Nanobody design against an archaeal hemerythrin domain-containing protein

The starting design is a nanobody that sits on a mostly helical patch of a hemerythrin domain-containing protein from a Candidatus Bathyarchaeota archaeon. All structures here are computed, and every outcome is inferred from them rather than measured.

Target sequence: MKVINLTKIDPISQFRSEHVKIRDALLDLIDAINKRDAPKALEILSQLNVIVGPHFRWEEESLYPVMERFFGRQYLEYLLSAHDRIVRRAKDLLEILSVKEIKPEQAETLSSIVRNEIIPHTIECDGISLFAEKLSEEEMEKLRNDLERTHKEGVPLLEWAEKIKDEERIRRGLKARALT

Starting design: QVQLQESGGGLVAAGGSLRLSCAASGNIGIFMAVGWYRQAPGKERELVASIIIYGKTNYADSVKGRFTISRDNAKNTVYLAMASLKPEDTAVYYCAAAKRVVSPGGYYKESDYDYWGQGTQVTVSS

Modelled complex:
Amino acid sequence: MKVINLTKIDPISQFRSEHVKIRDALLDLIDAINKRDAPKALEILSQLNVIVGPHFRWEEESLYPVMERFFGRQYLEYLLSAHDRIVRRAKDLLEILSVKEIKPEQAETLSSIVRNEIIPHTIECDGISLFAEKLSEEEMEKLRNDLERTHKEGVPLLEWAEKIKDEERIRRGLKARALT
Amino acid sequence: QVQLQESGGGLVAAGGSLRLSCAASGNIGIFMAVGWYRQAPGKERELVASIIIYGKTNYADSVKGRFTISRDNAKNTVYLAMASLKPEDTAVYYCAAAKRVVSPGGYYKESDYDYWGQGTQVTVSS
């Protein structure tokens, strides 16, 4: 049985618990969209904006670089590209749900986007944690410190995405933008 | 219930600088827009600056280049940095926030703001 330090935050456990919260919010979002309840859908989307921002930032700045030796740069760049697509879809959802009324065909399209394009990334990303037991104590301490910092700063997703649009500063290269 | 509390007002000489703060009781990142309004004696309340959910800012022409709005998510605070202050900047400054979506990338008019602070006085002496 693995010995767990009960006095410290386990960053992998928190990461997985955040995926549970995101999953549940995404399911609630689908339900609100299917009921064509734009105000409720927007409320859930704004809550996701707050939750997912620090979550994506931690993955991009800390988890993905630490996991690169297991998965290689190409796969991690694929995961970063998924983050870009999800941001684009979040912007699309925000614009469409800002209208007065959701039409039935829009509801089908929007709920399909959430179900088929956003939810699958949550599954892929959660699966990276299968390699957590291979991490050194130093690597786990880095993950924990970075998690505390990113979540304390609390930058929402849509603001975070605007901050990192400098494509020459190597978002796909997993380097901290603040060092430029 | 969200509460907004302004601070940082006061008396300042013309040409001086001042920074207003608007602290929110909840997470500031859930608002679609946060704005600073001001009202001088005998005048209608007017927009000074705003910041939307994407982080994009908007300014009244009369303050553009002199004032800067910013958001500090860690402190749940929106700031208005005011530089090169003029006597015509004298007013009560109000922080306001909109939770309802009206235009995610566009303009929010005064009636779109659901939450208002109590106001803080800025007085610029010649």

Numbering is sequential along each chain, not by an antibody scheme. In the binder's CDR2, Ile53 rests on target Leu94, and Tyr54 on target Lys91 and Leu158. In CDR3, Val101 meets target Ser98. Framework Arg71 forms a salt bridge with target Glu159, and framework Asn73 lies against target Pro156.

Round 1 makes p.Ser103Gly in CDR3, which is predicted to be helpful and gives the new working design. Neither residue holds a target contact, but binder Arg100 and Val101 gain hydrogen bonds to the target's Val99 backbone and Ser98, respectively. Glycine's flexibility may let the loop settle closer.

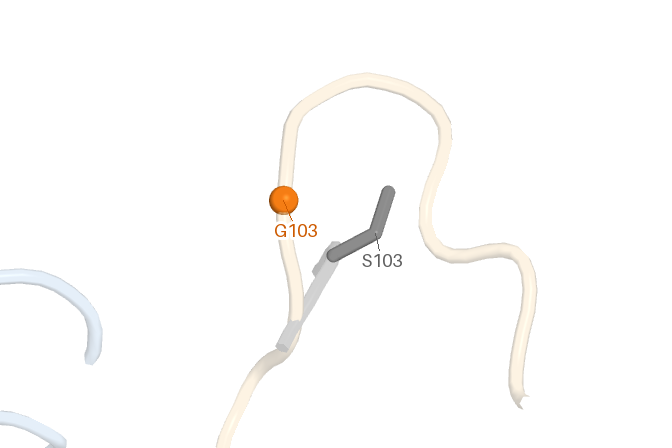
The p.Ser103Gly site, with the old binder overlaid on the new pose; close-ups show old side chains gray, new ones orange and any nearby target residues blue. In every panel, a dashed line is a polar contact in that particular model; the text counts only contacts that most of the models share.

In round 2, p.Gly29Arg in CDR1 is predicted to be very harmful. The glycine grazes target Ser46, Asn49 and Val50, while the arginine variant cannot be placed reliably, leaving the cause unclear.

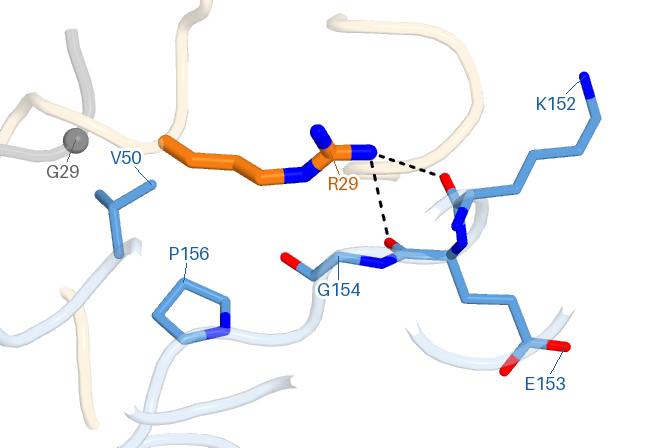
The p.Gly29Arg change beside target Val50, Gly154 and Pro156.

Round 3 tries p.Arg100Lys in CDR3, and it is predicted to be severely harmful. Arginine hydrogen-bonds to the backbone of target Ser98 and Val99, and with lysine no dependable pose emerges. Positive charge alone seems insufficient.

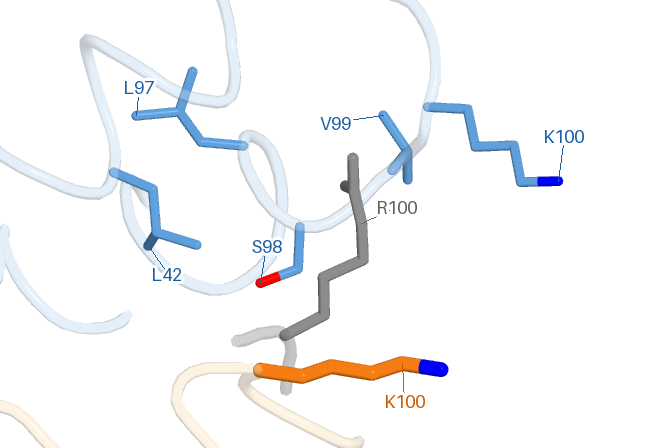
The p.Arg100Lys change near target Leu97, Ser98 and Val99.

The round 4 change, p.Gly29Asn, is predicted to be very harmful. Even this modest polar side chain, where glycine skims target Val50, leaves the binder's placement uncertain.

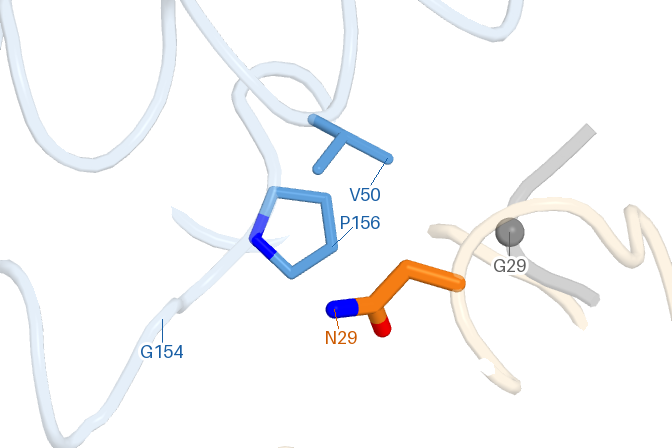
Target Val50, Gly154 and Pro156 around p.Gly29Asn.

In round 5, p.Arg100Gly is predicted to be harmful. It removes the side chain that reaches the target backbone, and the pose becomes doubtful. The contacts do not explain why it costs less than lysine.

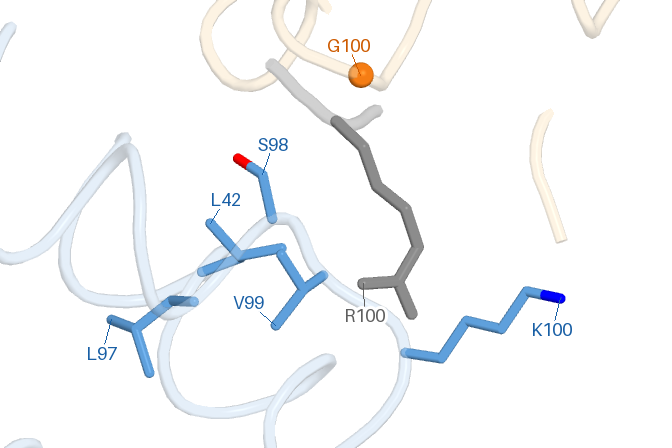
Target Leu97, Ser98 and Val99 around p.Arg100Gly.

Round 6 pairs p.Ile30Gln in CDR1 with p.Tyr54Phe, a combination predicted to be very harmful. Beforehand, binder Ile30 leans on target Ser46 and hydrogen-bonds to it through its backbone, while Tyr54 covers target Lys91, Leu158 and Glu162. Afterwards there is no reliable pose. The added polarity, the lost hydroxyl or both could be responsible.

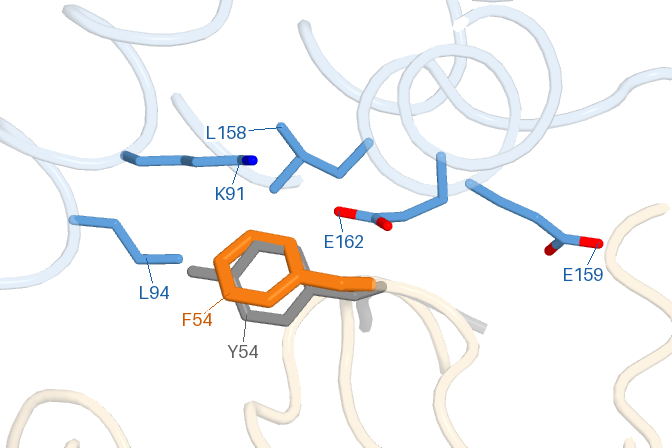
The p.Tyr54Phe change among target Lys91, Leu158 and Glu162.

Round 7 combines p.Ile53Val and p.Val101Trp, which together are predicted to be helpful and enter the working design. Valine keeps isoleucine's current contact with target Leu158. Where Val101 offers a backbone hydrogen bond to target Ser98, tryptophan spreads over target Leu94, Glu95 and Ser98 and hydrogen-bonds to Glu95. Its broad ring plausibly outweighs the contacts that binder Ile30 and Arg100 lose with target Ser46 and Ser98, though neither change is tested alone.

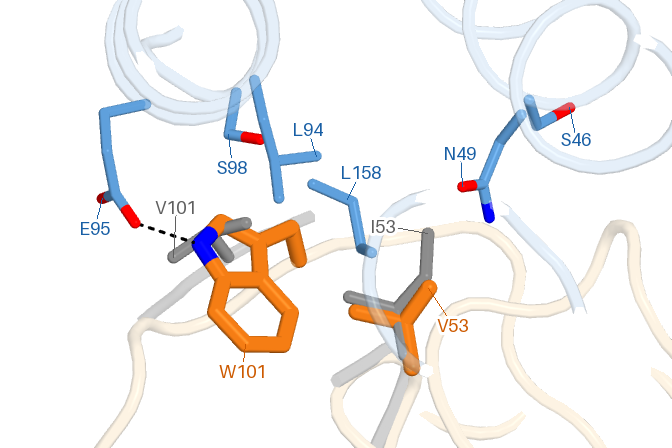
Both p.Ile53Val and p.Val101Trp, with target Leu94, Glu95, Ser98 and Leu158.

Round 8 repeats p.Gly29Arg on this background, where it is predicted to be harmless but no real gain, so glycine stays. Arginine lies against target Val50 and Pro156, and both it and binder Asn73 hydrogen-bond to the backbone of target Gly154. Extra contacts do not necessarily improve a design.

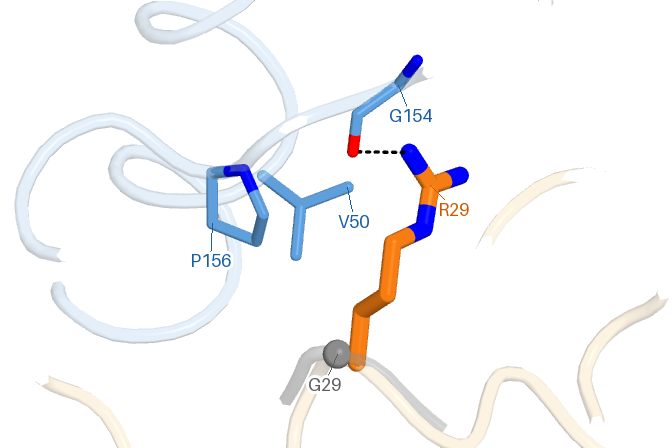
The p.Gly29Arg site with target Val50, Gly154 and Pro156.

In round 9, p.Gly29Glu is predicted to be strongly harmful. Glycine's light touch on target Asn49 and Val50 gives way to an unsettled pose. Repulsion from target Glu153 is conceivable, but would not explain the earlier result with neutral asparagine.

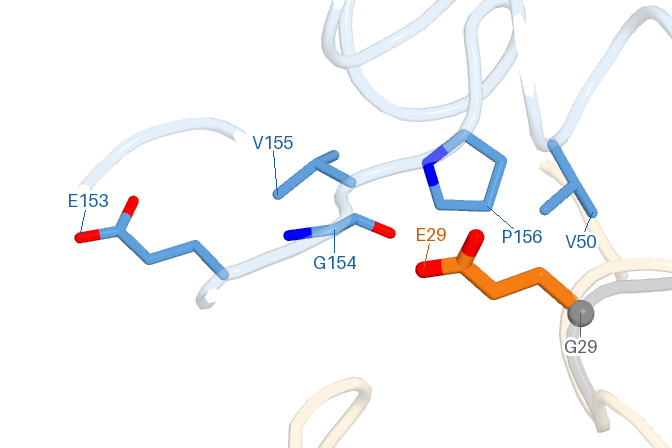
The p.Gly29Glu variant overlaid on the earlier pose, near target Val50, Glu153 and Pro156.

Round 10 brings p.Tyr54Leu, which is predicted to be harmful. Tyrosine spans target Lys91, Leu94, Leu158 and Glu162, whereas leucine reaches only Leu158. A smaller hydrophobic group apparently cannot cover the same surface.

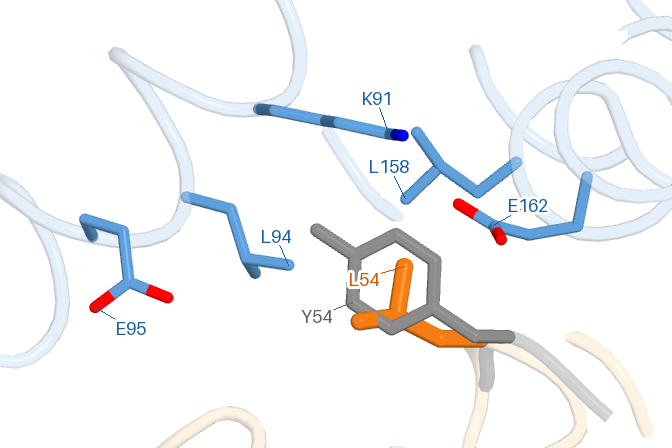
Target Lys91, Leu94, Leu158 and Glu162 around p.Tyr54Leu.

For round 11, p.Gly29Met is predicted to be very harmful. A hydrophobic chain might seem to suit target Val50, which glycine only brushes, yet the variant finds no convincing placement.

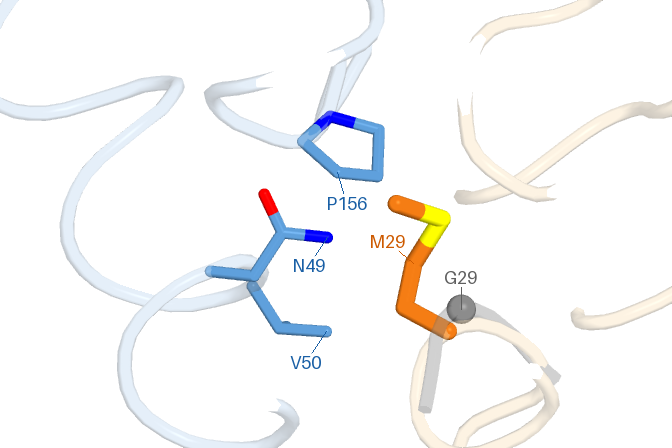
The p.Gly29Met variant overlaid on the earlier pose, near target Asn49, Val50 and Pro156.

In round 12, p.Tyr54Arg is predicted to be severely harmful. The ring is gone and the pose is uncertain. Despite nearby target Glu162, a flexible cation probably suits target Lys91 and the neighbouring leucines poorly.

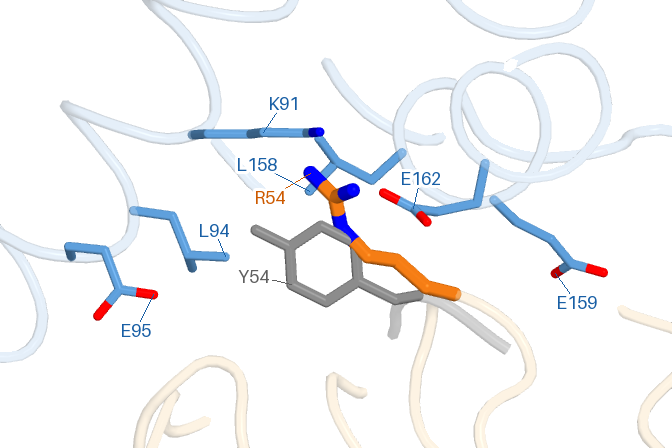
The p.Tyr54Arg variant overlaid on the earlier pose, near target Lys91, Leu158 and Glu162.

Round 13 makes p.Tyr107Asp in CDR3, which is predicted to be helpful and is carried forward. Neither residue contacts the target consistently, so the contacts do not explain the gain.

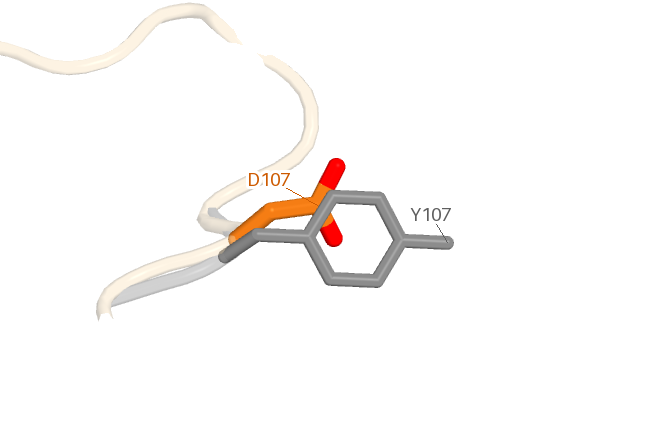
The p.Tyr107Asp site, with no target residue near enough to draw.

Round 14 returns to p.Gly29Arg, now predicted to be harmful. Arginine again reaches target Val50, Gly154 and Pro156, but binder Asn27 leaves Val50, and binder Asn73 trades Pro156 for Gly154. These losses may outweigh the additions.

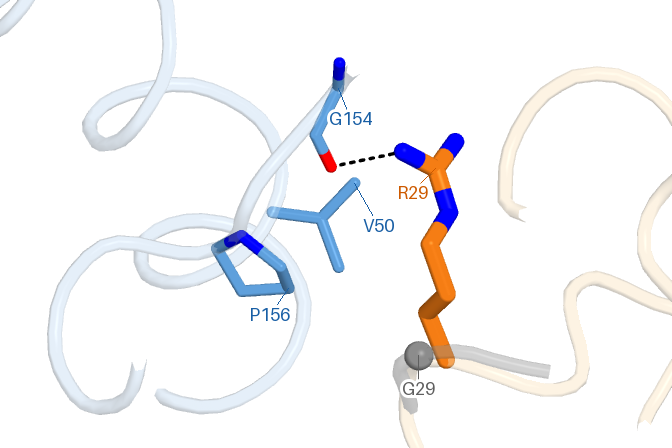
Target Val50, Gly154 and Pro156 around p.Gly29Arg.

Round 15 joins p.Gly29Arg, p.Ile30Leu and p.Gly105Ser; the set is predicted to be helpful and enters the working design. Arginine makes the same contacts as before, with the same losses nearby. However, leucine now fits against target Ser46, Gln47 and Val50, where isoleucine only skims the surface, and binder Asn73 hydrogen-bonds to the backbone of target Glu153 and Gly154. Ser105 in CDR3 makes no lasting contact. Leucine may offset arginine's costs, but its effect cannot be separated from serine's.

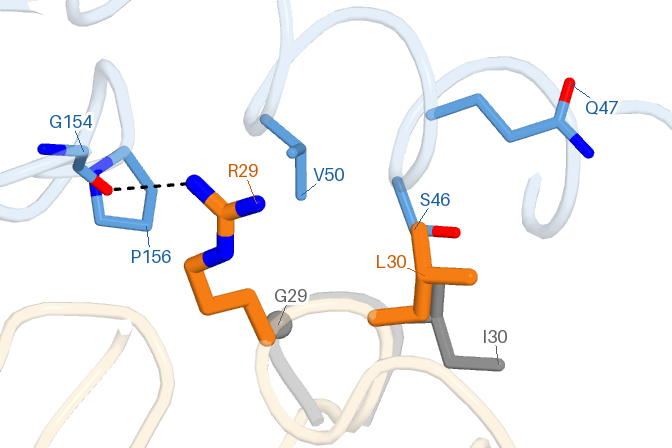
Both p.Gly29Arg and p.Ile30Leu, with target Ser46, Gln47, Val50, Gly154 and Pro156.

In round 16, p.Met32Val in CDR1 and p.Trp101Ser are together predicted to be very harmful. Methionine lies on target Leu42 and Leu94, and tryptophan also covers Leu94. With both shortened, no trustworthy pose remains, perhaps because this hydrophobic patch is left uncovered.

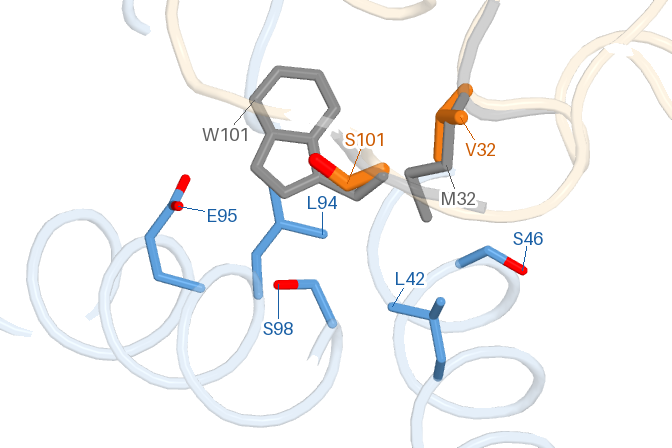
The p.Met32Val and p.Trp101Ser variant overlaid on the earlier pose, near target Leu42, Leu94 and Glu95.

Round 17 couples p.Arg29Ala with p.Tyr54Gln, and the pair is predicted to be strongly harmful. Alanine only grazes the target, and glutamine retains just target Leu158. The hydrogen bonds to the target's Glu153 and Gly154 backbone disappear, as does that from binder Trp101 to target Glu95. Either change could drive the decline.

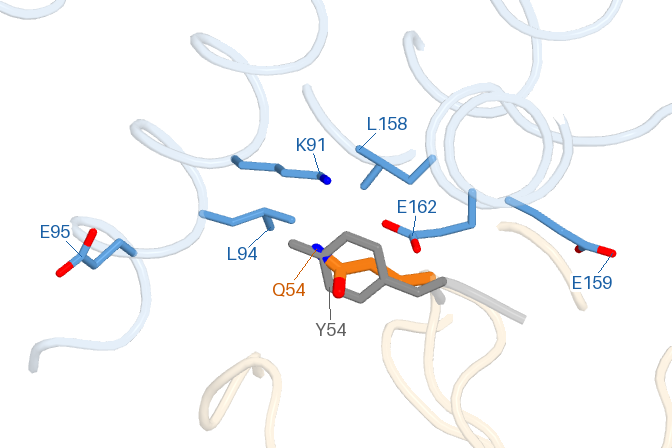
The p.Tyr54Gln change among target Lys91, Leu158 and Glu162.

The best design overall comes from round 15 and carries p.Gly29Arg, p.Ile30Leu, p.Ile53Val, p.Val101Trp, p.Ser103Gly, p.Gly105Ser and p.Tyr107Asp. It is predicted to be far better than the start, with a confidently modelled interface.

Final design: QVQLQESGGGLVAAGGSLRLSCAASGNIRLFMAVGWYRQAPGKERELVASIIVYGKTNYADSVKGRFTISRDNAKNTVYLAMASLKPEDTAVYYCAAAKRWVGPSGDYKESDYDYWGQGTQVTVSS

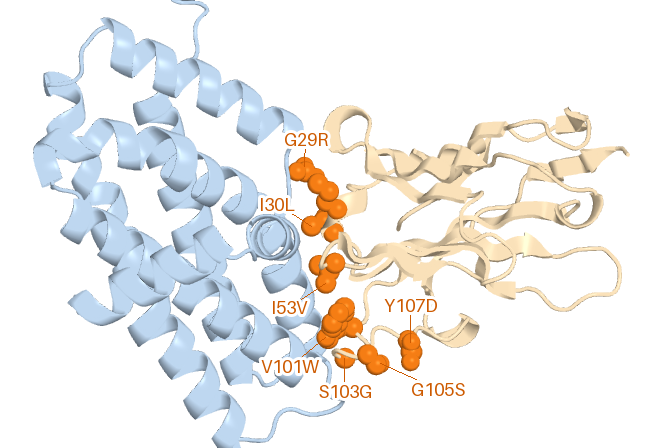
The final complex, with the target pale blue, the binder pale orange and side chains that differ from the start as orange spheres.

Against this target, the predictions favor broad nonpolar and aromatic side chains over the helices: binder Trp101 across target Leu94, Glu95 and Ser98, Tyr54 across target Lys91, Leu158 and Glu162, Met32 on target Leu42 and Leu94, Val53 on target Leu158, and Leu30 beside target Val50. Polar groups complete the modelled interface, with binder Arg71 paired to target Glu159 and binder Arg29 and Asn73 bonded to the target loop backbone around Gly154. Away from direct contact, binder Gly103 and Asp107 are favored.

The predictions argue against replacing binder Tyr54 or shrinking Met32 and Trp101 together. They also favor keeping binder Arg100, although it is tested only early and is not among the final contacts. Binder position 29 depends on context: asparagine, glutamate and methionine fare badly, and arginine is part of a gain only alongside Leu30 and Ser105.